Designing a minibinder for a Phascolarctobacterium histidine kinase, mutant by mutant

The residue to notice first on this target is a tryptophan close to the C-terminal end, on the last long helix. A large aromatic side chain at a surface offers a binder a wide nonpolar face plus a ring nitrogen that can hydrogen-bond. The target is a histidine kinase from Phascolarctobacterium (the sequence may be one domain of it), and the binder is an 89-residue, three-helix minibinder. All structures and outcomes here are computed by a structure prediction model; no assay has measured any of them.

Target sequence: MTEKVKETKVLDMEQKRADKIDKMQQFLTDNKIDCFDVQKIEDERHTTIFRSRMEVKGQILPMAVLMDDSVYIILQVQIAPQVIPEAKLPELAAAINNMNNNVRPFKFTVSEKGDFMLNACITAENNTFNPVLLNAIIGEALKFLEAQYSNIMEAIWKK

Starting binder sequence: MSEEEREAKEFPAEFLEQVEFALSYFKQAFKNFPGNPEAREWAAEKLKRYAEAVKNADPEVREAFYDLVEKASEGVEGIRELYEELRKQ

Co-folded model of the target and the binder:
């Protein structure tokens, strides 16, 4: 029983990952979207990364969608590299918290490496991943950043 | 080993994408906030870390790095000064 249960769980996780990836690839094909570069990582959760870009006010921002053995799909957009080391990090954190209070589908963070990030986490169980929802969240992120990019740059650089 | 050095050795394509992103970001910062000395200091520090990271990377990665910095220096004086400083090392 224990051995059979472990084997069944591994197959289920592989199917959950494959289902998300297949649905994403089918969505991209059906909509003639060819701007994603796909990379498979040899890691514990068998991560697949769909890499693309988001253009905001003439700036090209790296974007990634991460899918793995879990039920999670992670969207990441890099908005700015590390802020200055002796910078206004505490003040930037306050501005980030304020922005986070005004959005629902995604949140802003400064990563451990110091990158200013937009992140979203979508859950999908029982083959329920909906790439149309992911695409809508990407669209909301773009609209928010189009409206806020100048304010973000001012928070980082203006005295 | 720094995170940048590990990336340049193990994930060179991702490393170069991050360099390109950082350079594009600095161009926007220099154009939009030309009187901000902190932007130049941050760019110099970040580029120096990248330059150190590529010293022990494959020669192709190192050449690509300097090609990206040189291309970014076109028309942006602040980046040109940084490029010339990096080349002296």

That tryptophan is W157. Around it on the target lie M153, E154 and Y149 on the same helix, the strand residues Q59 to P62 and Q78 to A80, and the loop P81, Q82, V83. Lysines K88, K113, K158 and K159 add positive charge around the edges. In the starting model, the binder's Y25, A29, F33, A39 and W42 all rest against W157, and the side chain of N36 hydrogen-bonds to its backbone. F21 on helix 2 covers L61, P62, Q78, A80 and P81, while E3 and E7 on helix 1 form salt bridges with K113.

Each mutant below is compared with the template, meaning the best design so far.

1. The first mutant is F26M + A29I, both on binder helix 2. F26 has no steady contact with the target, while A29 sits against W157 with only a methyl group. The double mutant is a better predicted binder than the starting design, so it becomes the template. I29 still lies on W157, and M26 still touches nothing steadily. A likely reason is that isoleucine offers the tryptophan more nonpolar surface than alanine does, but the two replacements are not separated here.

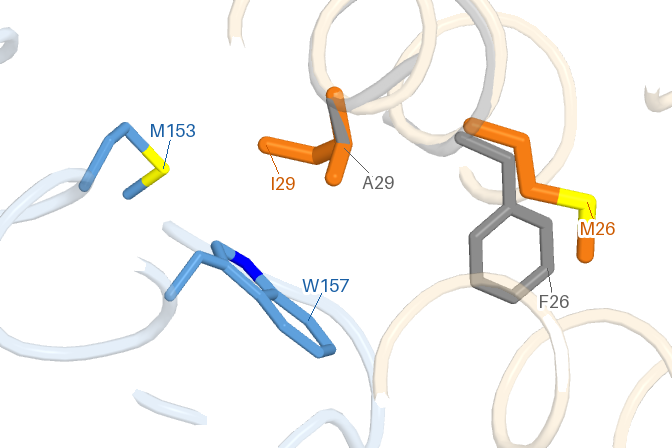
Close-up of A29I and F26M with target residues M153 and W157; old side chains are gray, new ones orange and the target's residues blue. These views use one predicted model apiece and draw its polar contacts as dashes; the text counts only contacts that most of the models share.

2. Next comes E4R + Y25H. E4, on helix 1, only grazes the target's Q82. Y25, on helix 2, lies against A80, P81, M153 and W157 and also hydrogen-bonds to W157. This mutant is predicted to destabilize the complex, and the template stays. R4 gains a hydrogen bond to Q82, and H25 keeps the one to W157 but no longer rests against that ring. Losing part of the aromatic contact may matter more than the new polar one, though Q28 also lets go of Y149 and the two replacements are tested together.

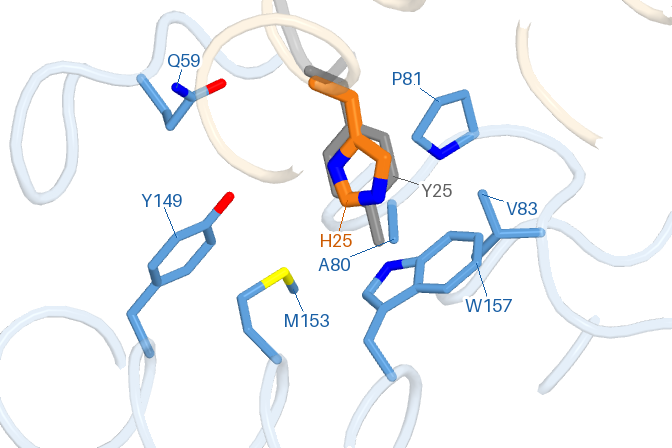
Close-up of Y25H with target residues Q59, A80, P81, V83, Y149, M153 and W157.

3. F33S + N36S changes the loop between binder helices 2 and 3. In the template, F33 covers M153, E154 and W157, and the side chain of N36 hydrogen-bonds to the backbone of W157. The calculation strongly disfavors the pair, which is not carried forward. S33 has no steady contact, S36 only brushes W157, and Q28 loses its hydrogen bond to Y149. Serine is small and polar, so it probably cannot replace the nonpolar cover of a phenylalanine; how much of the loss belongs to N36S is unknown.

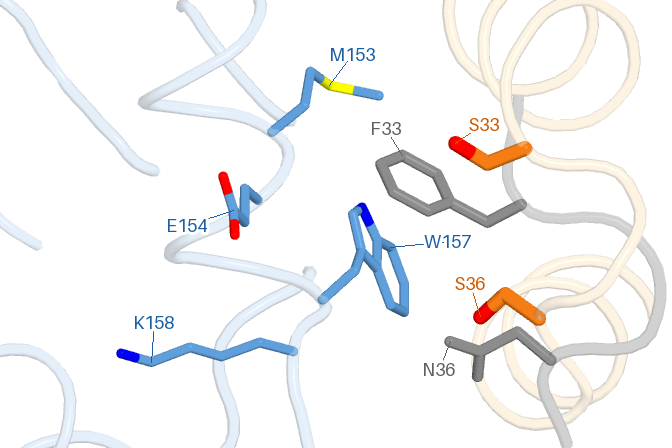
Close-up of F33S and N36S with target residues M153, E154, W157 and K158.

4. F33V + W42Y returns to the same loop phenylalanine and adds helix 3's tryptophan. W42 lies on P81 and W157, and its side chain hydrogen-bonds to the backbone of Q82. The result is a far poorer predicted binder, and the template is kept. V33 reaches only W157; Y42 stays on W157 and bonds to the backbone of P81 instead. Both new side chains are smaller than the old ones, so lost nonpolar area around W157 is a reasonable inference. Neither replacement can be blamed alone.

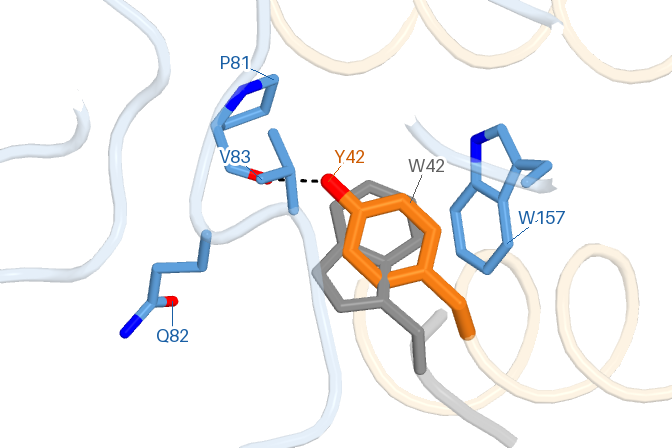
Close-up of W42Y with target residues P81, Q82, V83 and W157.

5. E3R + Y25F reverses a charge on helix 1 and removes one hydroxyl on helix 2. E3 forms a salt bridge with K113; Y25 has the contacts described above. Together they are expected to hurt binding, so the template does not change. R3 merely skims E112 and K113, and F25 keeps the nonpolar contacts, adds V83, and loses the hydrogen bond to W157. Arginine facing lysine puts like charges together, and phenylalanine has no hydroxyl to bond with; either could contribute.

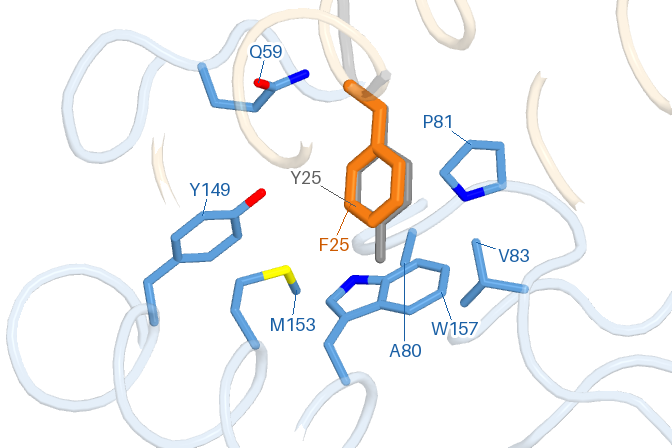
Close-up of Y25F with target residues Q59, A80, P81, V83, Y149, M153 and W157.

6. Y25F appears again, now with E38D at helix 3, where E38 lies along K159. Once more the calculation disfavors the mutant, and the template stands. D38 forms a salt bridge with K88 and touches W157, so the negative charge still finds a partner. F25 again lacks the hydrogen bond to W157, and E14 loses its bond to Q39. The missing tyrosine hydroxyl is the likelier culprit, but this pair does not prove it.

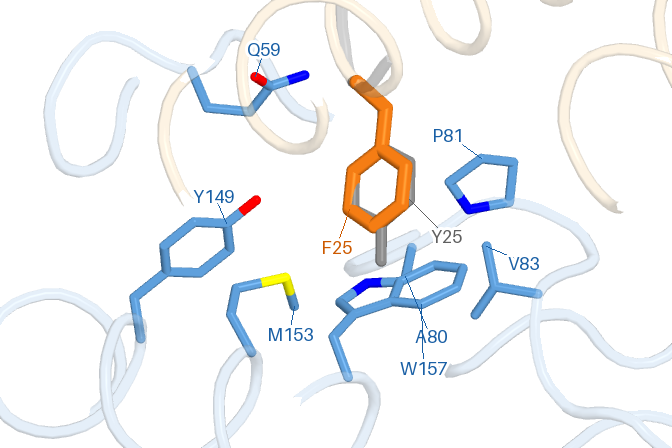
Close-up of Y25F, here made alongside E38D, with target residues Q59, A80, P81, V83, Y149, M153 and W157.

7. E7D is a single replacement on helix 1. E7 forms a salt bridge with K113, and aspartate carries the same charge on a shorter side chain. The prediction is essentially unchanged, and the template is retained. D7 makes no steady contact, so the salt bridge is gone at no visible cost. Perhaps E3, which also pairs with K113, already supplies enough negative charge there.

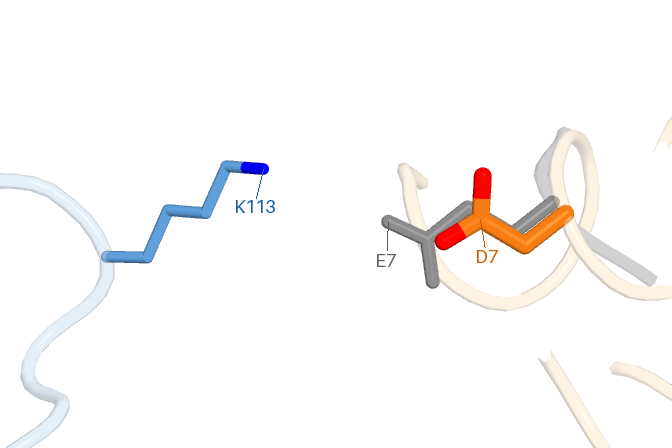
Close-up of E7D with target residue K113.

8. E4K + E38V removes two negative charges. E4 lightly touches Q82, and E38 lies along K159. This is a poorer predicted binder than the template, which remains in place. K4 touches Q82 as lightly as before, while V38 moves its contact to P85. With lysines K88, K113 and K159 nearby on the target, giving up negative charge is a plausible cause, shared in unknown proportion between the two positions.

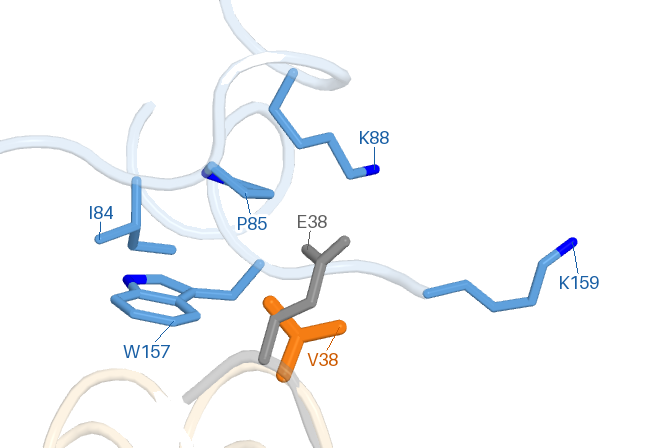
Close-up of E38V with target residues I84, P85, K88, W157 and K159.

9. F21Y + R49K adds a hydroxyl to the helix 2 phenylalanine that covers L61, P62, Q78, A80 and P81, and trims a helix 3 arginine that just reaches Q82. The mutant is predicted to destabilize the complex and is dropped. Yet Y21 keeps most of its nonpolar contacts and its side chain gains hydrogen bonds to the backbone of I79 and A80. K49 touches nothing steadily, Q28 shifts from Y149 to the backbone of K57, and K46 loses its bond to Q82. The contacts do not settle which change matters.

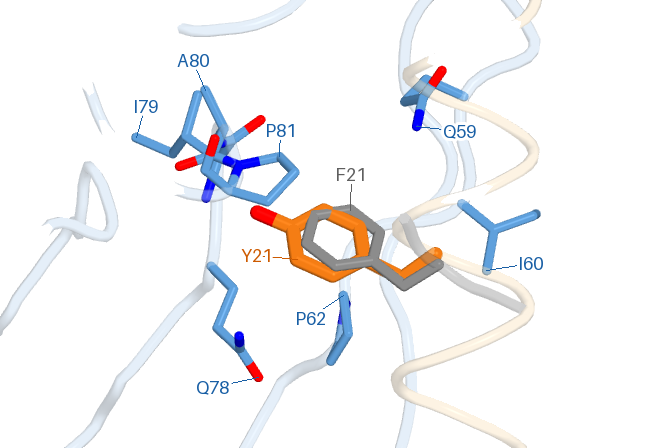
Close-up of F21Y with target residues Q59, I60, P62, Q78, I79, A80 and P81.

10. A39V is tested alone on helix 3, where A39 sits against W157. Valine is a little larger and equally nonpolar. The calculation sees no real difference, and the template is not updated. V39 still rests on W157, so the contact is the same in kind; the extra carbon seems to be tolerated rather than needed.

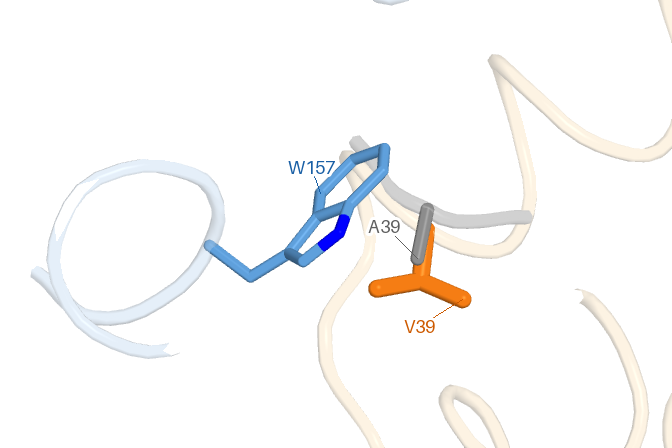
Close-up of A39V with target residue W157.

11. Y25L, also a single replacement, takes both the ring and the hydroxyl from the residue that touches A80, P81, M153 and W157 and hydrogen-bonds to W157. It is expected to hurt binding badly, and the template stays. L25 contacts Q59, A80 and P81 but neither M153 nor W157, and Q28 no longer lies against Y149. Leucine is nonpolar but has no aromatic ring or hydrogen-bonding group, which fits the large loss.

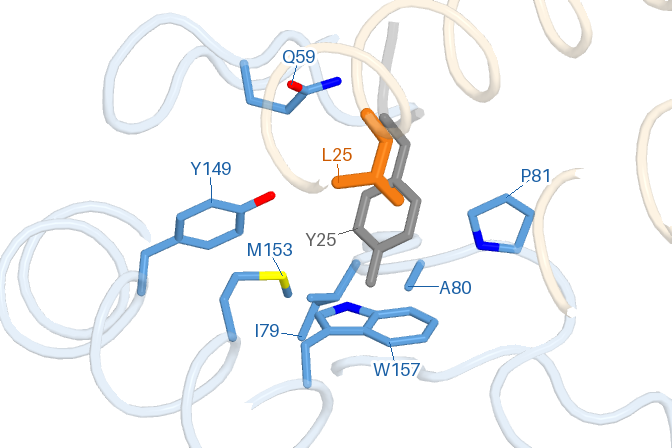
Close-up of Y25L with target residues Q59, I79, A80, P81, Y149, M153 and W157.

12. A22Q + S24F enlarges two small residues on helix 2. A22 fits against P81, and S24 hydrogen-bonds to Q59. The mutant is a far poorer predicted binder, and the template is unaffected. The model no longer places the binder reliably, so no new contacts can be read from it. Bulk where the helix lies close to the target is a likely problem, but the pair does not show which residue causes it.

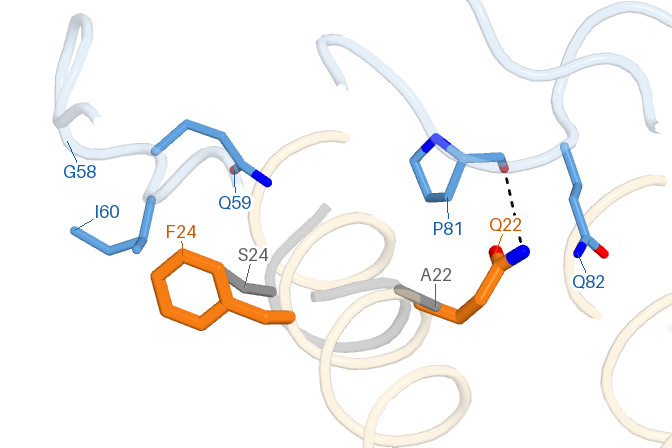
Close-up of A22Q and S24F with target residues G58, Q59, I60, P81 and Q82.

13. F21Y comes back with Q28L. F21 has the same contacts as before; Q28, also on helix 2, lies against Y149 and hydrogen-bonds to it. The calculation disfavors this mutant too, so the template persists. Y21 keeps all its nonpolar contacts and adds bonds to the backbone of Q78, I79 and A80. L28 turns to Q59 and M153, giving up Y149. Leucine cannot replace glutamine's hydrogen bond, but why Y21's added bonds bring no net gain is not clear from the contacts.

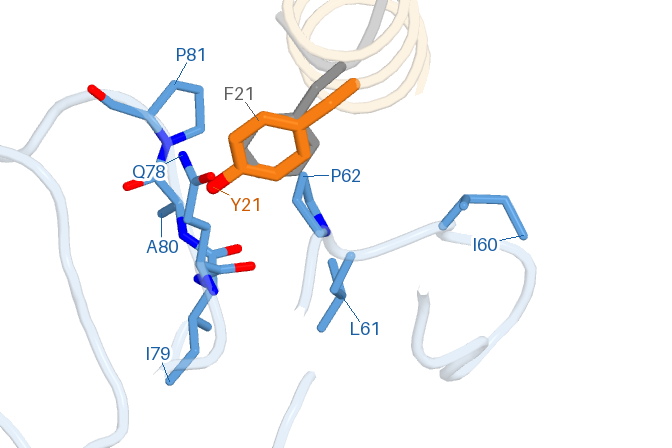
Close-up of F21Y with target residues I60, L61, P62, Q78, I79, A80 and P81.

14. A39V + K46M joins the valine already seen to a replacement further along helix 3. A39 touches W157, and K46 hydrogen-bonds to Q82. This mutant is predicted to stabilize the complex, and it becomes the new template. V39 stays on W157, while M46 trades the hydrogen bond for nonpolar contact with Q82. Since A39V alone changes nothing, the gain probably comes from K46M or from the two together; an uncharged, flexible side chain may suit this spot better than lysine.

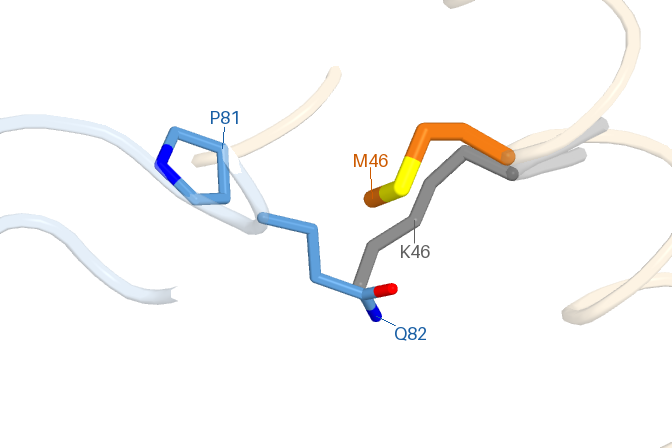
Close-up of K46M with target residues P81 and Q82.

15. E14L replaces a charged residue on helix 2 that makes only slight contact with Q39 and R51. The calculation favors it over the template, and it is carried forward. L14 lies against R51. Elsewhere, E4 forms a salt bridge with K113 and the backbones of S24 and Y25 hydrogen-bond to Q59, while Y25 gives up its nonpolar contact with W157. Leucine can meet the nonpolar part of arginine's side chain, a modest but plausible source of the gain.

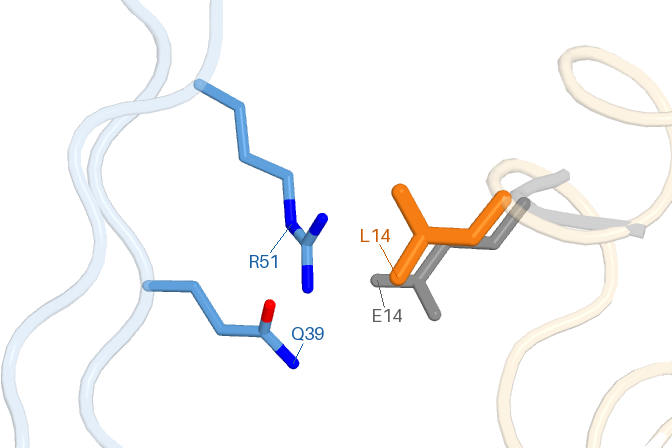
Close-up of E14L with target residues Q39 and R51.

This E14L mutant is the overall best. It carries E14L, F26M, A29I, A39V and K46M, and is a far better predicted binder than the starting design.

Final binder sequence: MSEEEREAKEFPALFLEQVEFALSYMKQIFKNFPGNPEVREWAAEMLKRYAEAVKNADPEVREAFYDLVEKASEGVEGIRELYEELRKQ

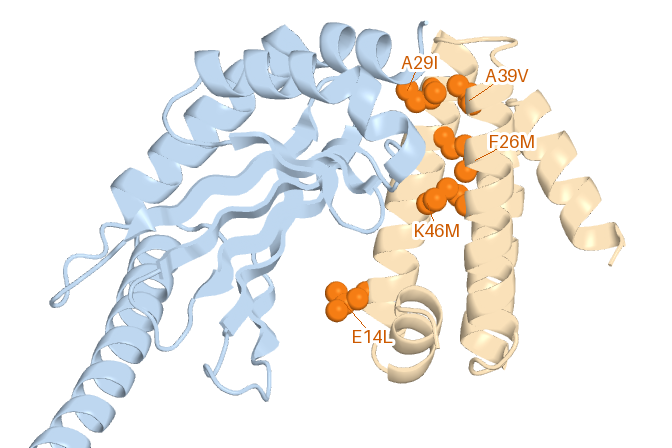
The whole final complex, with the target pale blue, the binder pale orange and the side chains that differ from the start shown as orange spheres.

What does this target want from a binder? The predictions favor a broad nonpolar and aromatic surface around W157. Position 25 is the clearest case: tyrosine outperforms leucine in a clean test, and the histidine and phenylalanine mutants also fall short, though with companions. Keep large aromatics at 33 and 42, since both mutants that shrink F33 lose heavily, one of them alongside W42Y. Isoleucine at 29 is a good choice, with the caveat that it arrived with F26M; at 39, alanine and valine serve equally.

Over the strands and P81, phenylalanine at 21 looks preferable to tyrosine, although both tests included a second replacement. Small residues at 22 and 24 are the safer choice. Leucine at 14 is favored on its own, and methionine at 46 probably is too. Glutamine at 28, which can bond to Y149, is worth keeping on more tentative evidence.

Around the target's lysines, the predictions lean toward acidic side chains at 3, 4 and 38, though no test isolates any of them, and the salt bridge at 7 appears dispensable. Avoid stripping aromatics from around W157, crowding the close-fitting part of helix 2, and assuming that an added hydrogen bond will repay a lost nonpolar contact.